Designing a minibinder against a Bacillaceae AraC family regulator

The target is an AraC family transcriptional regulator from Bacillaceae, or possibly one domain of it.

Target sequence: MKEQELFEAIYETILSRTAKYDGLYYVGITSTKIFCRPSCRSKTPKRENVRVYRSIQEAIDAGFRACKRCKPEVSGLHGPDAELAEKLKELIHHQYREALTLNTMALQLAISPYHLLRVFKRVTGLTPSKYLMNYRMSEAKKLLLADQKAIAEVAAETGFSNPPHFSSVFKKIAGCTPQEYREKMAAEGERLK

Starting binder sequence: QSFAERLLELDEDEFREMIQVLAEDARRVVRRFGREGRVSPRLRRLRREIARLARRVRRGEDIRRLLRRFKRLVREYRDEFDELDRLIQELARQ

Predicted structure:
Amino acid sequence: MKEQELFEAIYETILSRTAKYDGLYYVGITSTKIFCRPSCRSKTPKRENVRVYRSIQEAIDAGFRACKRCKPEVSGLHGPDAELAEKLKELIHHQYREALTLNTMALQLAISPYHLLRVFKRVTGLTPSKYLMNYRMSEAKKLLLADQKAIAEVAAETGFSNPPHFSSVFKKIAGCTPQEYREKMAAEGERLK
Amino acid sequence: QSFAERLLELDEDEFREMIQVLAEDARRVVRRFGREGRVSPRLRRLRREIARLARRVRRGEDIRRLLRRFKRLVREYRDEFDELDRLIQELARQ
């Protein structure tokens, strides 16, 4: 999205006081040097006094302090898109060992899979399937290093019913086989001692 | 914003994942509502084209080219995609 198009979209939510972009963007008000959530119910700022930041740290670095009314820095006061993304992350973290598809994840969250995919990708930069796979591979790496489990057992504990498929996916993502990963990390651990 | 319009905004990663969901949903719609005379010849053809694209994606064909083909399909079948969306929602309520 072009920067001007983003500004217009966020300014519209300031005028309408909707929470669509809360937790995703922050609104710096140059006349007061306060930053707010887009939906802040304080006085609507003049258009020329609005600056948009992508993070709390960007707003702070630009010299703005947090609004005491809307408390934009407090987690849990996010808009629905940010909340949806966190709910999906939590679902994945708890259920990654199970057979999860876009359809089953969307069903558990009581939303359409089309909406879930669009929102999650926009918020996180990843599709739900990519996030799930990355999380499974991260957990697989931990299991490979922490225990002498057979590769088939690591595959099962990270949601793969087929060990050769697990190894193929692992190699594609990590650049080496699970066994090679285990051996490589063991050798590096010896060198660092 | 209509369903067809949202589909025209998909990027390659979204398309790769979405086309599989859409293919399954379209199959279920035709199966469920086809016996009631609620599925037009154009919608049946659309279902077949979606299934073909989904298979080509799974086979690893050039995703950029397949997305362009999909977007041409969306523009050609706008009304049928929007009708498909309505029927998918109806099926979900059952």

All structures and binding effects described here come from computation, not from measurement.

The first design carries p.Glu17Ile, in the binder's second helix. Glu17 packs against the target's Leu102, Leu117 and Ser129, and hydrogen bonds to Thr127 and to both the side chain and backbone of Ser129. The calculation strongly disfavors the mutation, and the starting sequence remains the working design. The binder no longer settles into a reliable position, probably because isoleucine cannot replace the carboxylate's hydrogen bonds.

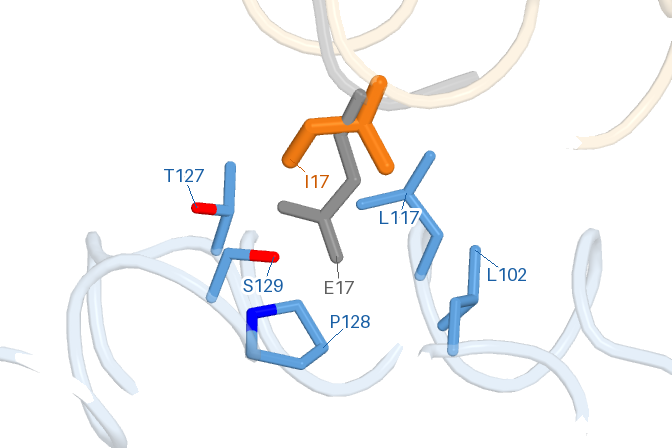
The p.Glu17Ile site near target Leu102, Leu117, Thr127 and Ser129, with the old side chain gray, the new one orange and target residues blue. Here and below, any dashes link polar atoms that lie close in one sampled model; only those that persist from model to model count as bonds in the text.

One turn along the helix, p.Val21Glu replaces a valine that rests on the target's Leu102, Asn103, Pro113 and Tyr114. Predicted binding is greatly diminished, and the mutation is dropped. Again the placement of the binder is uncertain. A longer, charged side chain is likely hard to accommodate on this close, largely nonpolar patch.

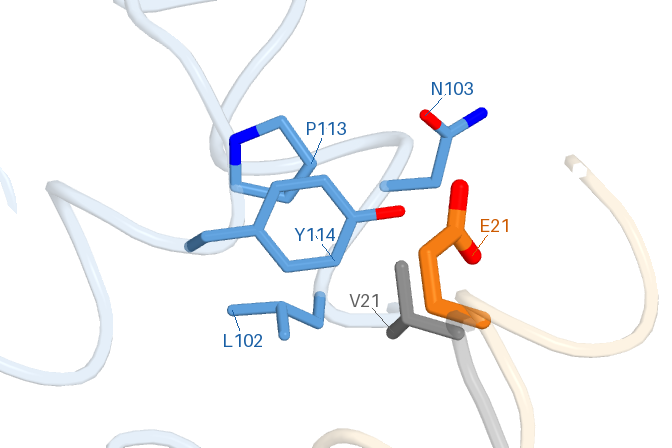
The p.Val21Glu site with target Leu102, Asn103, Pro113 and Tyr114.

Further along, p.Asp25Asn changes a residue that hydrogen bonds to the target's Tyr114. This is predicted to boost binding and becomes the working design. Asn25 bonds to the target's Asn103 instead, while the binder's Val21 loses its contact with that residue. An amide can donate as well as accept hydrogen bonds, which may make it a better partner for another asparagine.

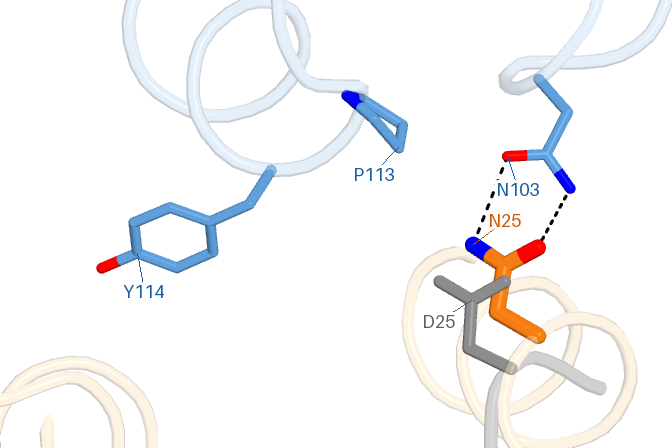
The p.Asp25Asn site with target Asn103, Pro113 and Tyr114.

In the binder's first helix, p.Arg6Met replaces an arginine that now packs against and hydrogen bonds to the target's Tyr114, while its backbone bonds to target Arg118. The calculation is indifferent, so Arg6 stays. Methionine keeps the backbone bond and lies against Arg118, giving up Tyr114. The arginine's charge and side-chain hydrogen bond therefore seem dispensable.

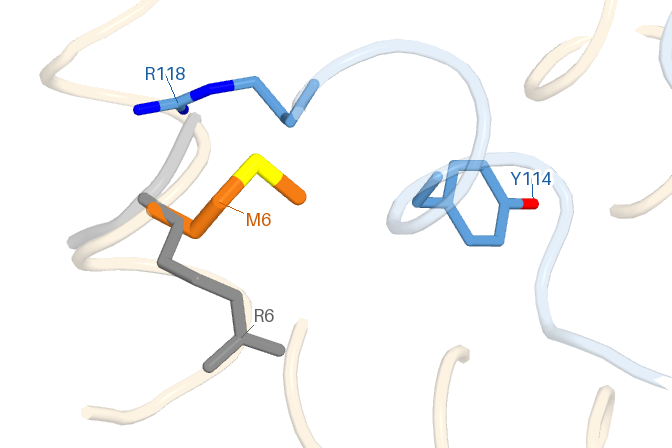
The p.Arg6Met site with target Tyr114 and Arg118.

The next design, p.Arg6Trp, alters the same arginine, with its contacts to target Tyr114 and Arg118. It is disfavored by the calculation and set aside. Tryptophan packs on both residues but hydrogen bonds to neither, and the binder's Glu14 loses a salt bridge to Arg118. Since flexible methionine is tolerated, the rigid bulk of the ring may be disturbing its neighbors.

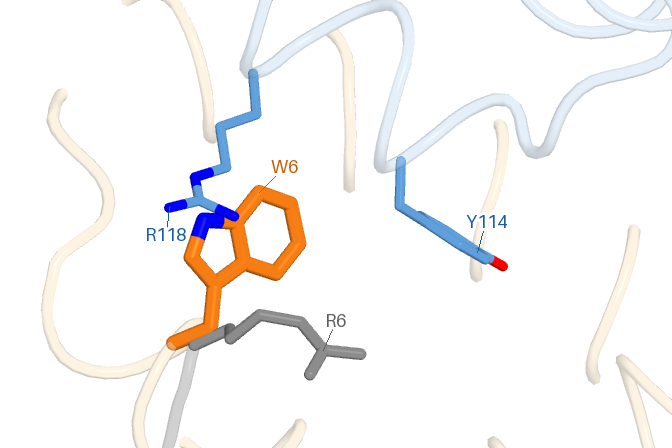
The p.Arg6Trp site with target Tyr114 and Arg118.

Near the start of the binder's second helix, p.Asp13Phe replaces an aspartate that forms a salt bridge with the target's Lys130. The mutation is predicted to diminish binding and is not kept. Phenylalanine only grazes the target's Lys121 and Thr127, so a charge pair appears to be traded for very little packing.

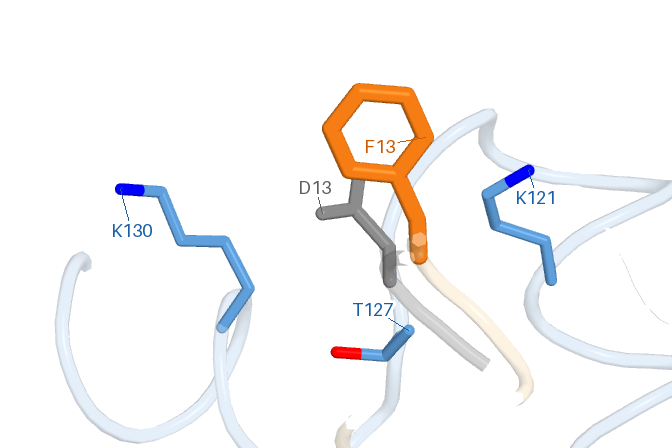
The p.Asp13Phe site with target Lys121, Thr127 and Lys130.

Next door is p.Glu14Pro. The binder's Glu14 lies against the target's Leu117 and Lys121 and forms a salt bridge with Arg118. This design is heavily disfavored, and the working design stands. Proline retains only the Lys121 contact. The binder's Asp13 takes over from Asp11 as the partner of Lys121, and its Arg6 comes close to the like-charged target Arg118. The lost salt bridge probably matters, and proline, which lacks a backbone NH, may also distort the helix.

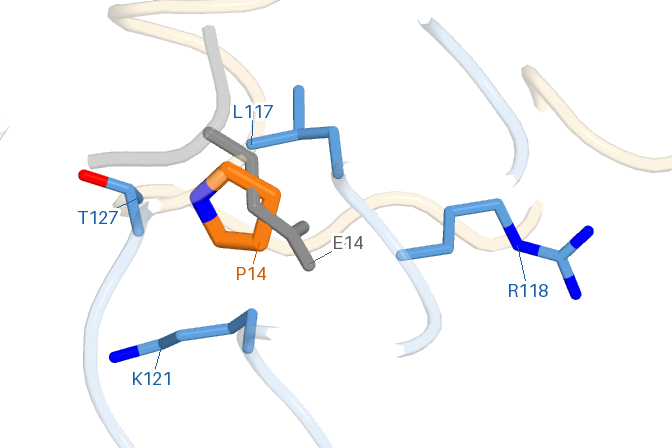
The p.Glu14Pro site with target Leu117, Arg118 and Lys121.

With p.Glu17Ala, a methyl group replaces the glutamate that packs on the target's leucines and hydrogen bonds to Thr127 and Ser129. A large loss of binding is predicted, so Glu17 is retained. Alanine makes only a glancing contact with target Leu117. As a small residue fails along with isoleucine, missing interactions are a likelier cause than crowding.

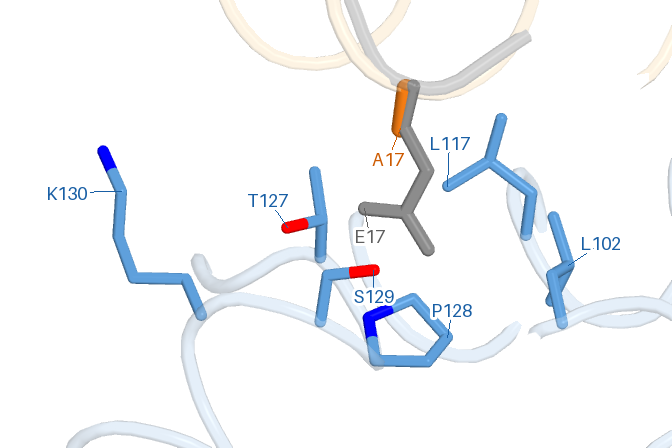
The p.Glu17Ala site with target Leu102, Leu117, Thr127 and Ser129.

The mutation p.Glu14Asp shortens the side chain that touches target Leu117 and Lys121 and pairs with Arg118. The calculation disfavors it by a wide margin, and it is discarded. Aspartate still packs on Leu117 and Lys121, but its salt bridge goes to Lys121. Both replacements of Glu14 lose the Arg118 pairing, which suggests that reach matters as well as charge, though the contacts alone hardly explain so large an effect.

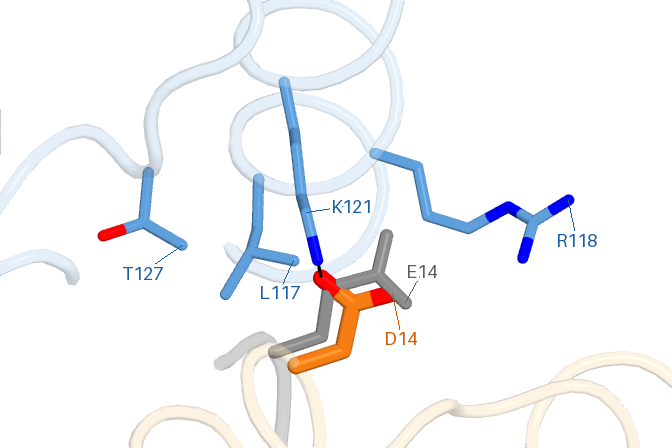
The p.Glu14Asp site with target Leu117, Arg118 and Lys121.

In p.Val21Ala, the side chain being trimmed is the valine that, in the working design, touches the target's Leu102 and Pro113. The calculation favors this, and it joins p.Asp25Asn in a new working design. Ala21 still packs on Leu102, and its backbone hydrogen bonds to target Asn103. In the binder's first helix, Leu7 gains packing on target Tyr114 and the backbone of Arg6 bonds to it. A smaller side chain may let the binder sit closer, which also fits the poor result with glutamate here.

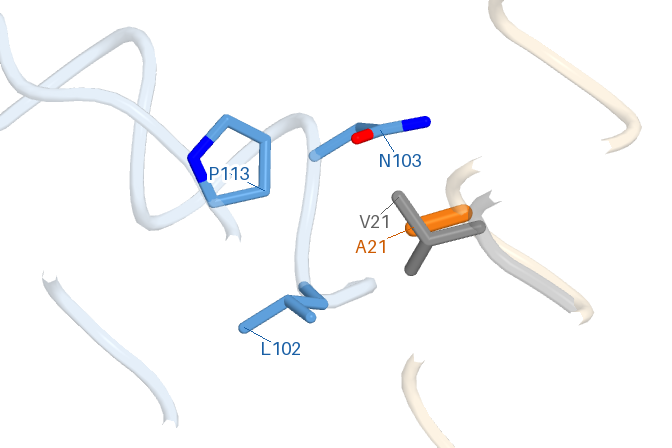
The p.Val21Ala site with target Leu102, Asn103 and Pro113.

Next comes p.Glu17His, at the glutamate that still contacts target Leu102, Leu117, Thr127 and Ser129. Binding is predicted to diminish sharply, and the mutation is rejected. Histidine touches Thr127 and Ser129 and keeps a hydrogen bond to the serine, but loses the leucine packing and the bonds to Thr127 and the serine backbone. The binder's Leu7 also leaves target Tyr114. Polarity alone is apparently not enough, and the site seems to need glutamate's flexible stem and carboxylate tip together.

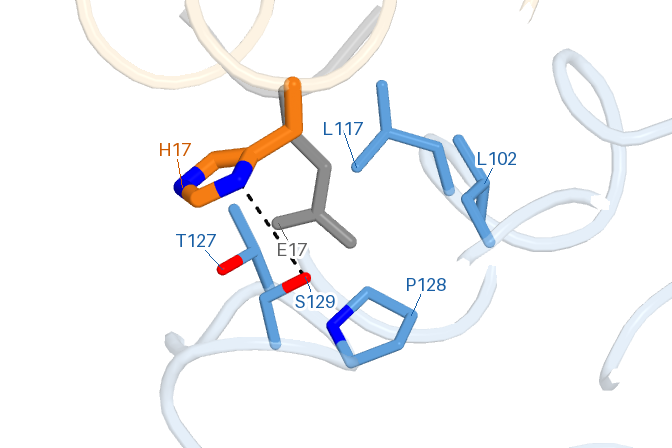
The p.Glu17His site with target Leu102, Leu117, Thr127 and Ser129.

Back in the binder's first helix, p.Glu9Asp shortens another salt-bridge partner of target Arg118. Predicted binding is essentially unchanged, and Glu9 is kept. Aspartate makes no lasting contact with the target, so this bridge seems to contribute little. The same substitution is very costly at position 14, a reminder that salt bridges to one residue need not be equally valuable.

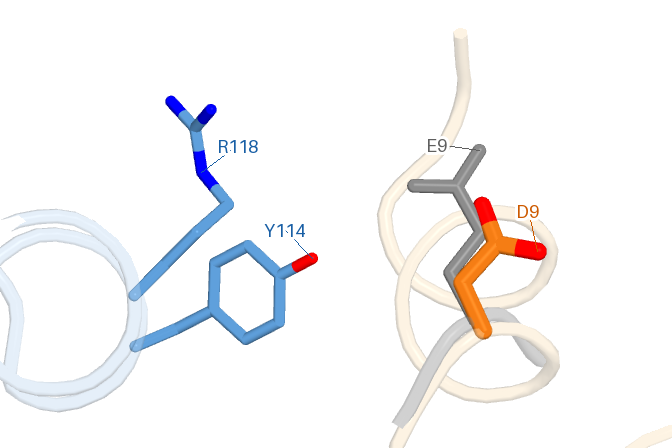
The p.Glu9Asp site with target Tyr114 and Arg118.

Now p.Arg6Trp is tried with Ala21 in place, where Arg6 packs on target Tyr114 and bonds to it through the backbone. The mutation is again disfavored and left out. Tryptophan rests on Tyr114 and Arg118, and the binder's Asn25 gains a hydrogen bond to Tyr114. However, the binder's Leu7 loses its packing on Tyr114, as does Glu14 on Arg118. In both backgrounds, the ring seems to make its contacts at the expense of others.

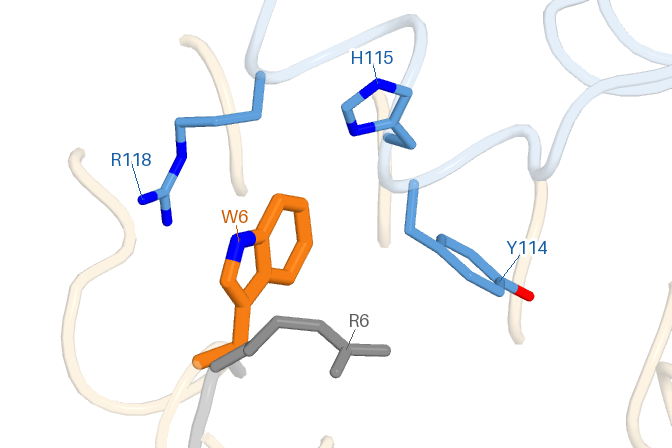
The p.Arg6Trp site in the Ala21 background, with target Tyr114, His115 and Arg118.

Near the binder's N terminus, p.Phe3Arg replaces a ring that packs against target Tyr114. The calculation has no clear preference, so Phe3 remains. Arginine lies against the same tyrosine, suggesting that this contact does not need an aromatic residue.

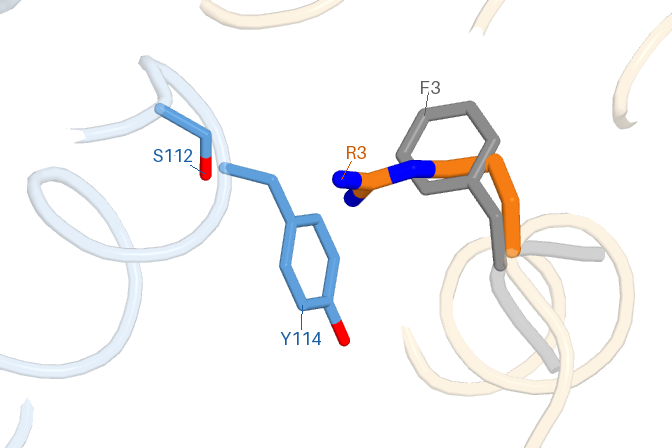
The p.Phe3Arg site with target Ser112 and Tyr114.

In the second helix, p.Met18Trp enlarges a side chain that touches the target's Pro113, Tyr114 and Leu117. It neither boosts nor diminishes predicted binding appreciably, and Met18 stays. Tryptophan keeps Pro113 and Tyr114 but loses Leu117, so there appears to be room for the ring without any net benefit.

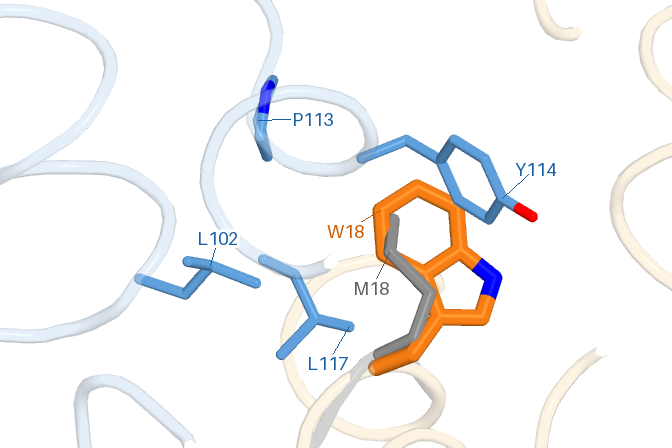
The p.Met18Trp site with target Leu102, Pro113, Tyr114 and Leu117.

The best design overall is p.Val21Ala/p.Asp25Asn. The calculation favors it strongly over the starting sequence and models its interface with confidence.

Final binder sequence: QSFAERLLELDEDEFREMIQALAENARRVVRRFGREGRVSPRLRRLRREIARLARRVRRGEDIRRLLRRFKRLVREYRDEFDELDRLIQELARQ

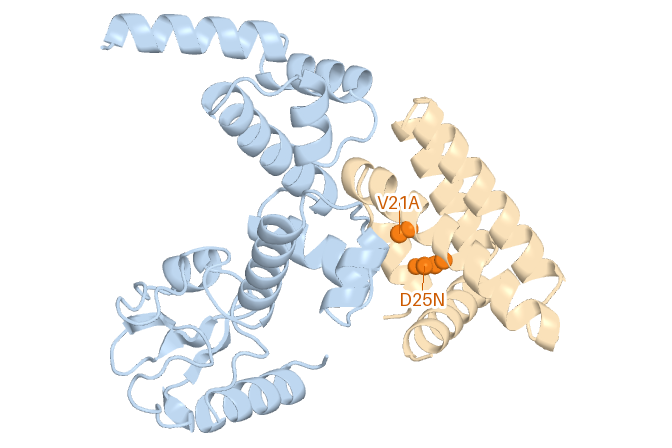
The final complex, with the target pale blue, the binder pale orange and the side chains that differ from the start, Ala21 and Asn25, as orange spheres.

For this target, the predictions favor an interface carried by the binder's second helix. They call for glutamate at position 17, reaching past the target's Leu102 and Leu117 to Thr127 and Ser129, and for glutamate at position 14, long enough to pair with target Arg118. Aspartate at 13 suits target Lys130. Small alanine is preferred at 21, against target Leu102, and neutral asparagine at 25, where it joins the binder's Glu24 in hydrogen bonding to target Asn103.

Binder residues 3, 6, 7, 10 and 18 pack around target Tyr114. The calculation tolerates arginine at 3, methionine at 6 and tryptophan at 18, as well as aspartate at nearby 9, with no clear gain from any. It argues against replacing either key glutamate, even conservatively, and against phenylalanine at 13, a long charged side chain at 21 or a bulky ring at 6.